The target was the CRISPR system Cms protein Csm2 from Eubacteriales.

Target sequence: MVLEKTNYVDKAEDVVSELVRDKEGKLLLTTTKIRSLLSMVSTIYNEVLHYPSDKLNEDIVERLKYLKMRFAYEAGREDNNKKEKKNGKKIENPIRNLIRVAEIFETIEWIGDDKQRCILFCKYMESIVAYHKFYGGKD

Starting minibinder sequence: MEEELTPEELEFFEELYDLLENGGSEEKFFKIFSRLMELLFGADEIDDEEEWELFMERYRMFREERERRRR

Predicted complex (target, then binder):
């Protein structure tokens, strides 16, 4: 996904509006889970925000790879949740759903080593969490 | 907790490393980690953050061992 200063907030709201919900209309993705994922993003954001170059060093690029690992890890863990398996339905795993709807892996690839793109991604993720909280994700 | 990487962990981490270095689809990532979760015993009984930290410790061990072999 290509993010811009003028559109990342709107794209974040669209993502949350499309996330999978339970029978009662509540977002299936929990606040605890999304905050855990955002923690790594916030750490990256804090280092990148005032980074002295337009090109990020190898350590930061490596942390973006680790972020992809964390998302994939949590998706795999959620797939093996006994409660989710017993659901026996068309409801997508909420972590896989987030990754797909938000195009997280494609967007991380889009960053490369570009500082401004990384900043936009971090802000986009923060906006997703803010909208998730606004629309009343599960605890 | 074992100090050494098991043969299963080595195979898994080699596939993961290749995927991270060369890129790949979301589905490849999902398949790898779903297979990992099939191998984990009692995984849902540990706090998510603690489990992630243990996983990362094992991955870092893999990276260090891999770099030693390249010499």

All structures were modeled, so every effect on binding described here is a prediction and not a measurement.

The first candidate, F29V, performed about as well in silico as the starting design, which remained the baseline. Phe29, in the binder's second helix, had rested against target Lys68, Ala72 and Phe105, whereas the shorter valine reached only Ala72. The ring's wider reach apparently contributed little.

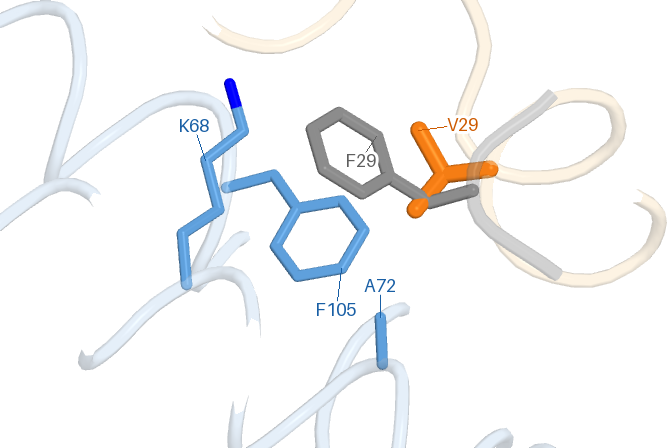
F29V near target Lys68, Ala72 and Phe105, with the old side chain in gray, the new one in orange and target residues in blue. In every panel, a dashed line is a polar contact in that particular model; some don't hold up in repeat predictions, and the text doesn't count them.

F30E also left predicted affinity essentially unchanged and was not kept. The neighboring binder residue Phe30 had contacted target Ala75, Arg96 and Ile99. Glutamate retained Ala75 and formed a salt bridge with Arg96, but lost Ile99 and lay close to the like-charged target Asp79. The gains and losses may have canceled.

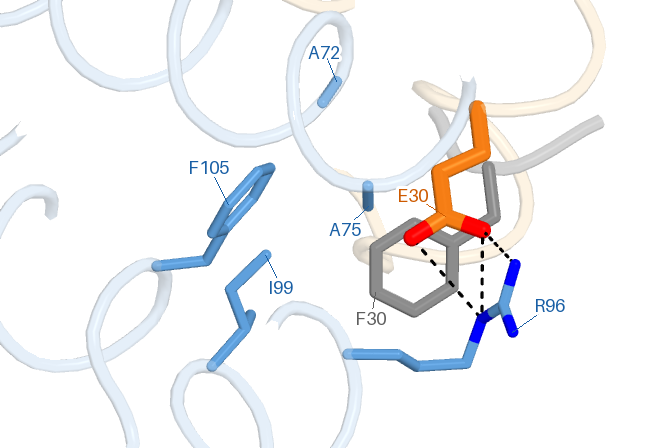
F30E with target Ala72, Ala75, Arg96, Ile99 and Phe105.

D48G, in the binder's third helix, was neutral in the prediction, and the baseline stood. Asp48 had lain against target Arg77 and formed a salt bridge with it, while glycine only grazed that residue. This ion pair therefore seemed dispensable, perhaps because binder Glu51 also paired with Arg77.

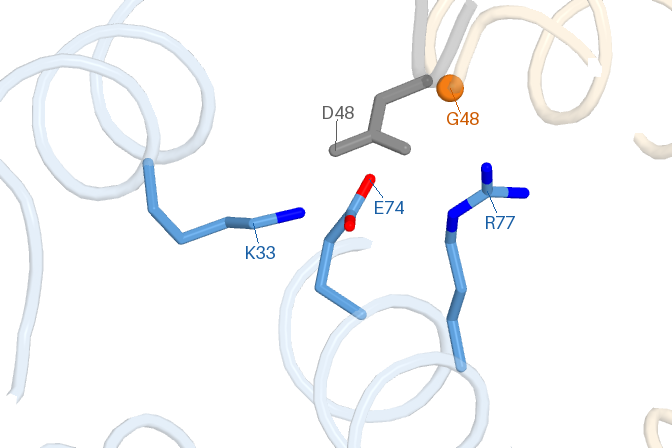
D48G with target Lys33, Glu74 and Arg77.

E49W/F55W underperformed the baseline by a wide margin in silico. In the third helix, binder Glu49 had formed a salt bridge with target Arg70, and binder Phe55 had covered target Met69 and Tyr73. The candidate could not be placed reliably on the target. Lost charge pairing and added bulk were both plausible causes, but their effects could not be separated.

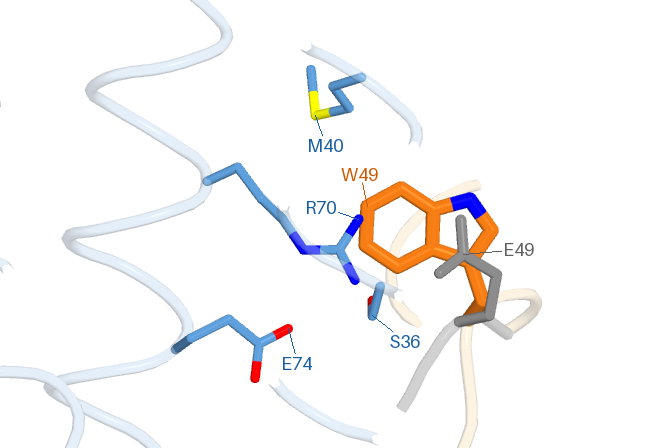
E49W laid onto the baseline pose, with target Ser36, Met40, Arg70 and Glu74.

With E51Y/W52V, predicted affinity decreased sharply. Binder Glu51 had leaned on target Tyr73, hydrogen bonded to it and paired with target Arg77, while binder Trp52 had spanned target Met69, Arg70 and Tyr73. No dependable bound structure emerged. Tyrosine lacks the charge and valine the broad ring surface, so either edit could have undermined this patch.

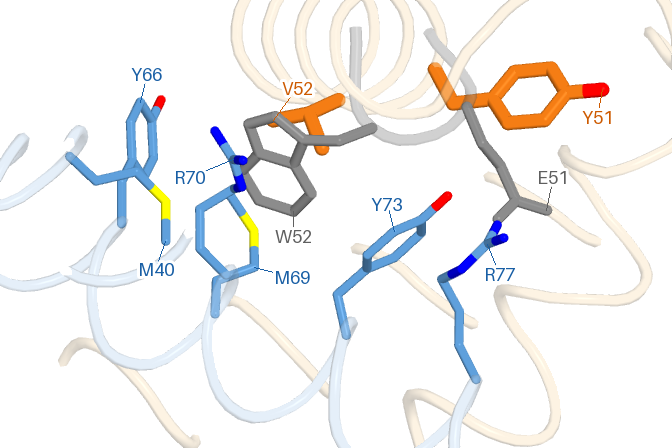
E51Y/W52V with target Met40, Tyr66, Met69, Arg70, Tyr73 and Arg77.

E51D came out behind in the prediction, again with an uncertain binding mode. Aspartate keeps the negative charge but is one methylene shorter than glutamate. The result suggested that binder position 51 needed the full reach of glutamate to engage target Tyr73 and Arg77 together.

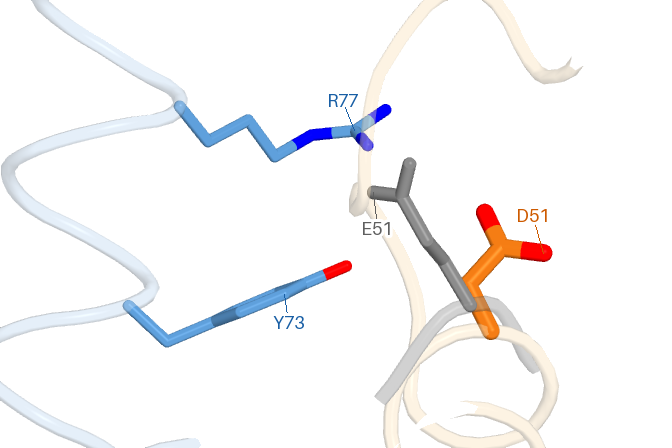
E51D laid onto the baseline pose, with target Tyr73 and Arg77.

D48E outperformed the starting design in silico and became the baseline. Binder Glu48 stayed against target Arg77, but the earlier salt bridge gave way to a hydrogen bond involving the backbone, and a new salt bridge formed with target Lys33. The longer side chain probably reached a partner that aspartate could not, outweighing its closeness to the like-charged target Glu74. This fit the neutral glycine result, since aspartate appeared to have offered little.

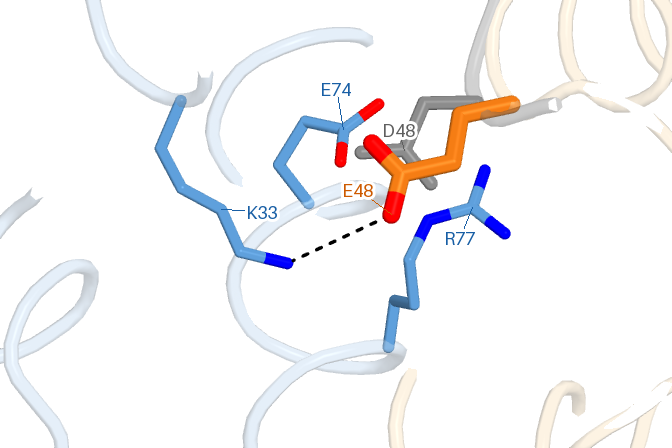
D48E with target Lys33, Glu74 and Arg77.

E21V/S34T was expected to hurt binding and was set aside. Glu21, in the binder's first helix, had paired with target Lys65 while lying near target Glu62; valine made no lasting contact. In the second helix, Ser34 had a backbone hydrogen bond with target Asn80, whereas threonine hydrogen bonded to target Asp79. The backbone bond between binder Glu48 and target Arg77 also disappeared. Losing the Lys65 salt bridge may have mattered, though neither edit was tested alone.

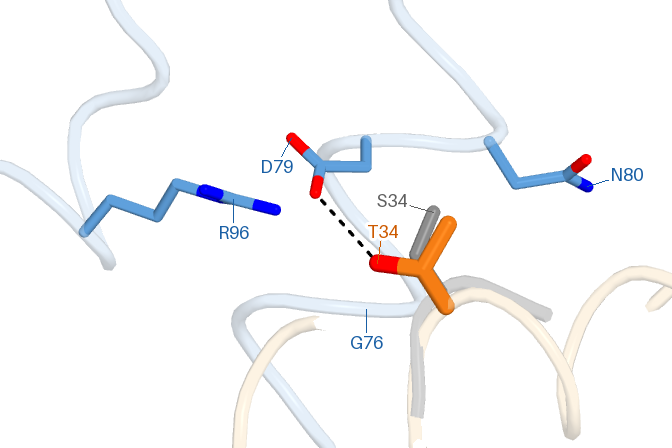
S34T with target Gly76, Asp79, Asn80 and Arg96.

Predicted affinity decreased with M37V/E48L, and the model did not settle on a trustworthy complex. Met37, in the binder's second helix, had stretched across target Tyr73, Gly76, Arg77 and Asn80, a span that the short, branched valine would be unlikely to cover. Leucine at binder position 48 could not maintain the salt bridge to target Lys33. Either loss might have accounted for the decline.

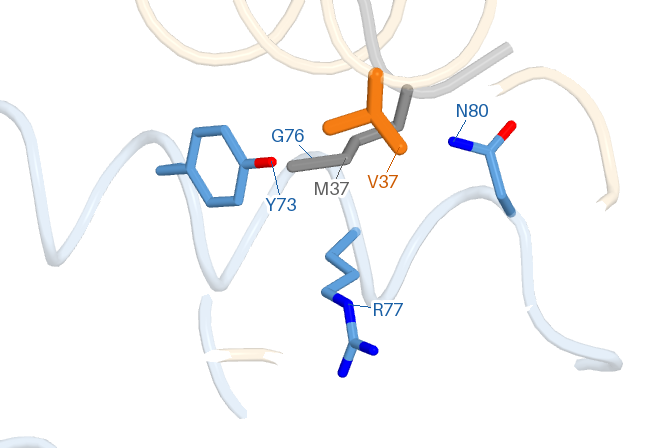
M37V with target Tyr73, Gly76, Arg77 and Asn80.

L20P/F30M underperformed the baseline in silico. Leu20, in the binder's first helix, had contacted target Lys65 and Met69, but proline met target Glu109 instead. Methionine at binder position 30 kept target Arg96 and exchanged Ala75 and Ile99 for Ala72 and Phe105. Elsewhere, binder Tyr17 moved against target Lys65, and binder Glu21 lost its salt bridge to that lysine. Proline lacks the amide hydrogen needed for helical bonding and may have distorted the helix, although the methionine could also have contributed.

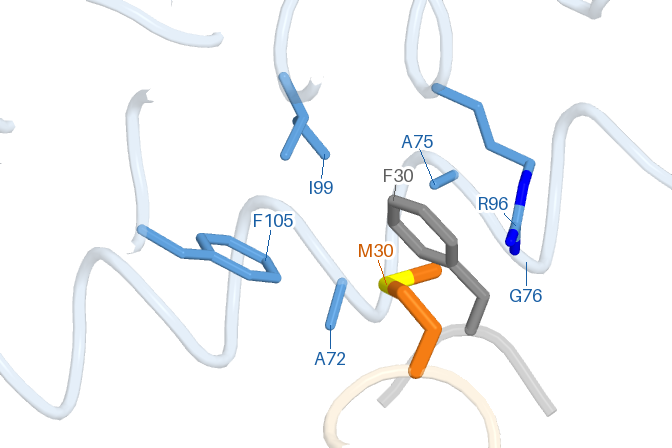
F30M with target Ala72, Ala75, Gly76, Arg96, Ile99 and Phe105.

E49N/R63G came out far behind in the prediction and yielded no reliable docking. Both edits removed charges from the binder's third helix, where Glu49 had paired with target Arg70 and Arg63 with target Glu62. These salt bridges may have helped hold the helix in register, and glycine also tends to destabilize helices. The share of each edit remained unknown.

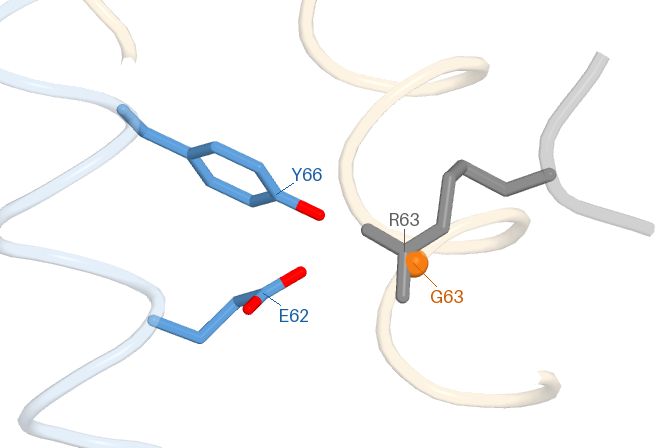
R63G laid onto the baseline pose, with target Glu62 and Tyr66.

With F29Y/F55L, predicted affinity increased substantially, and both edits entered the baseline. Binder Tyr29 preserved the ring contacts with target Lys68, Ala72 and Phe105 and added hydrogen bonds to target Lys68 and Glu109. Binder Leu55 kept target Tyr73 but, in this model, not Met69. Binder Leu20 gained contact and a backbone hydrogen bond with Lys68, and binder Glu21 settled against target Lys65, while binder Glu48 lost its backbone bond with target Arg77.

The tyrosine hydroxyl offered a reasonable explanation, since it could satisfy charged groups beside a nonpolar patch where a plain ring had done no better than valine. A better fit of the smaller leucine was also possible, and neither edit could be credited alone.

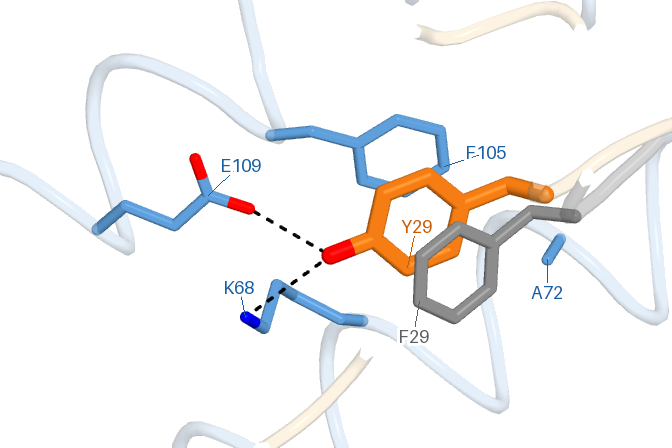
F29Y with target Lys68, Ala72, Phe105 and Glu109.

E26T/L54I was expected to help binding and was carried forward. Glu26, in the binder's second helix, had touched target Ile99, Arg100 and Phe105 but placed its charge near target Glu106. Threonine kept only Phe105 from that group and hydrogen bonded to Glu106. Replacing repulsion with a hydrogen bond may have outweighed the lost packing. Binder position 54, in the third helix, had no persistent target contact before or after, though an indirect contribution could not be excluded.

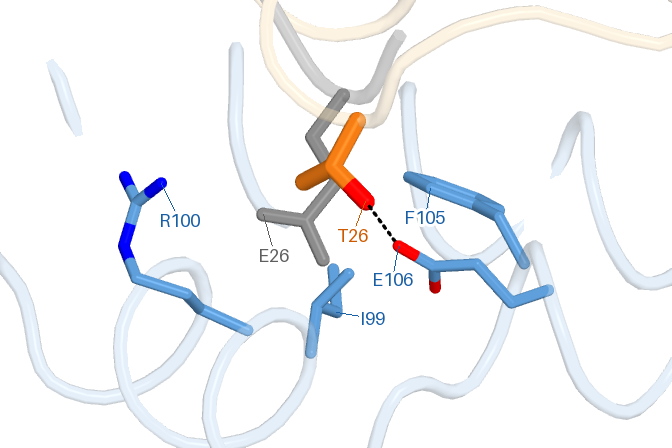
E26T with target Ile99, Arg100, Phe105 and Glu106.

L55W came out behind the baseline in the prediction. In the baseline model, binder Leu55 touched both target Met69 and Tyr73, whereas tryptophan held neither consistently. Binder Leu20 also lost contact with target Lys65. The indole was probably too large for a site that had accommodated phenylalanine and leucine.

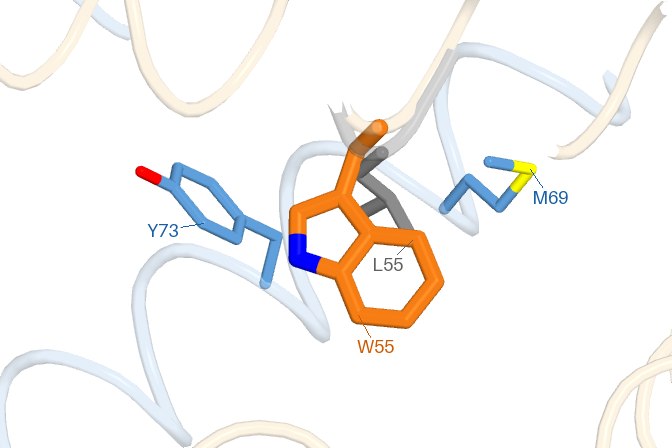
L55W with target Met69 and Tyr73.

L55N underperformed heavily in silico, leaving the binder's placement unresolved. Asparagine is close to leucine in size, but it would present a polar amide to target Met69 and Tyr73 and is less favorable in a helix. Together with the tryptophan result, this suggested that binder position 55 needed a nonpolar side chain of limited bulk.

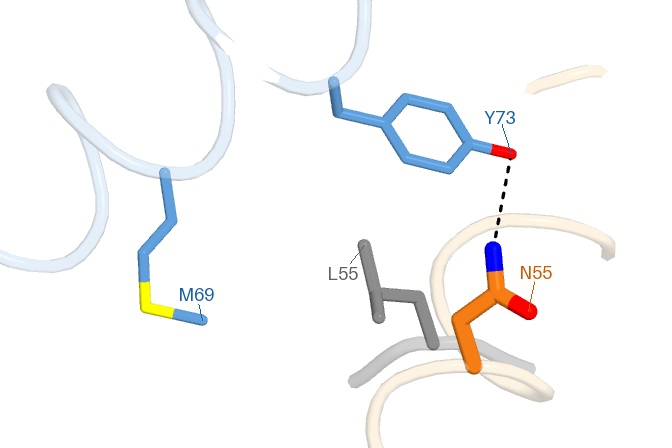
L55N with target Met69 and Tyr73.

F33M outperformed the baseline in silico and was adopted. Phe33, in the binder's second helix, had contacted target Met69, Ala72 and Tyr73, and methionine retained Ala72 and Tyr73. Binder Phe30 gained contact with target Phe105, while binder Tyr29 lost Ala72. The contacts alone did not explain the gain, though the flexible methionine may have let the helix seat more comfortably.

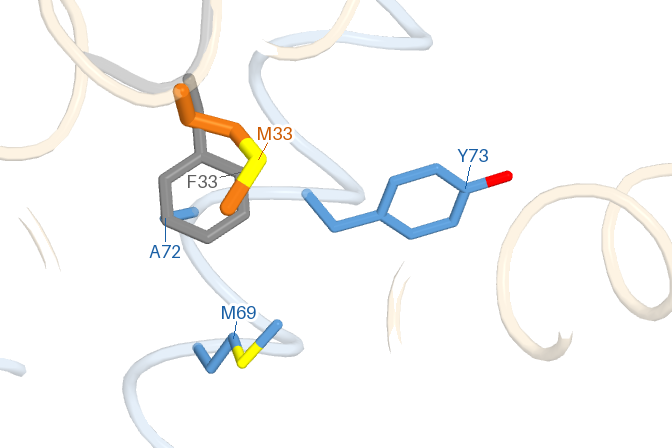
F33M with target Met69, Ala72 and Tyr73.

R63K made no appreciable difference to predicted affinity and was not retained. Like arginine, binder Lys63 formed a salt bridge with target Glu62, and it added a hydrogen bond to target Tyr66 without evident benefit. Either positive side chain appeared adequate here.

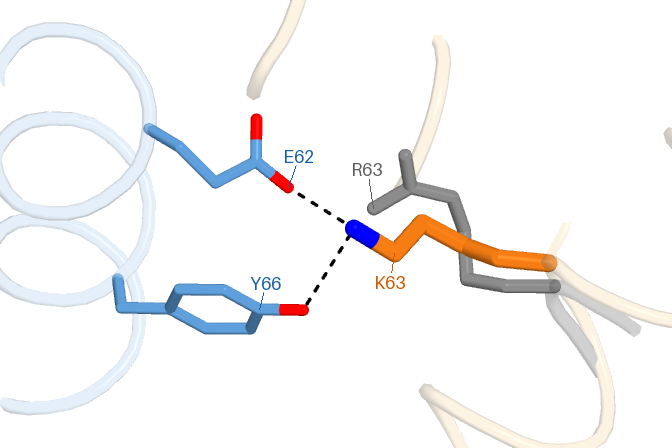
R63K with target Glu62 and Tyr66.

The best design overall was the F33M candidate, which carried E26T/F29Y/F33M/D48E/L54I/F55L relative to the start. It came out far ahead of the starting design in the prediction, and its interface was modeled with confidence.

Final sequence: MEEELTPEELEFFEELYDLLENGGSTEKYFKIMSRLMELLFGADEIDEEEEWEILMERYRMFREERERRRR

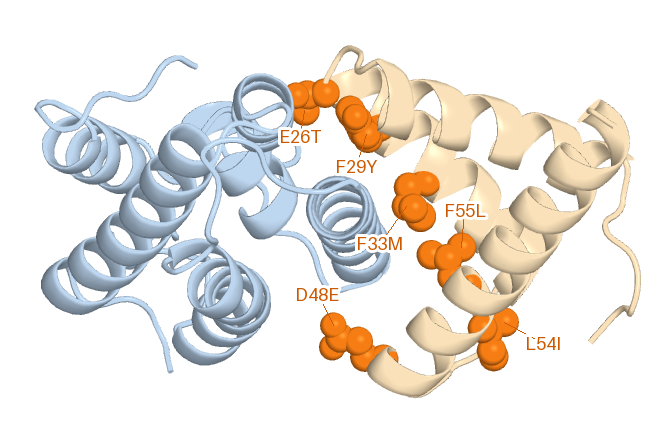
The final complex, with the target in pale blue, the binder in pale orange and side chains that differ from the start as orange spheres.

Overall, the predictions favored a nonpolar binder face over the helical target surface around Tyr66, Met69, Ala72 and Tyr73. Binder Leu16, Leu20, Met33, Met37, Trp52, Leu55, Met56 and Tyr59 supplied it, although several were never varied alone. Fit appeared to matter more than size: methionine was preferred to phenylalanine at position 33, and leucine to tryptophan or asparagine at position 55.

Around this core, the predictions favored polar groups matched to the target's charges. The best model used binder glutamates at position 48 for target Lys33 and Arg70, at 51 for Tyr73 and Arg77, at 49 for Arg70 and at 21 for Lys65, with arginine at 63 facing Glu62, where lysine served equally. Glutamate was preferred to aspartate at both 48 and 51. Near target Phe105, the favored designs carried hydroxyl groups, with binder Tyr29 bonding to target Lys68 and Glu109 and binder Thr26 to target Glu106, though each arrived with a second edit. Binder position 30 tolerated either phenylalanine or glutamate.

The predictions argued against shortening binder Glu51 and against oversized or polar side chains at position 55. Less directly, because the evidence came from paired edits, they cautioned against an acid beside target Glu106, proline or glycine within the contacting helices, shrinking binder Met37 or Trp52, and removing the salt bridges to target Glu62, Lys65 and Arg70.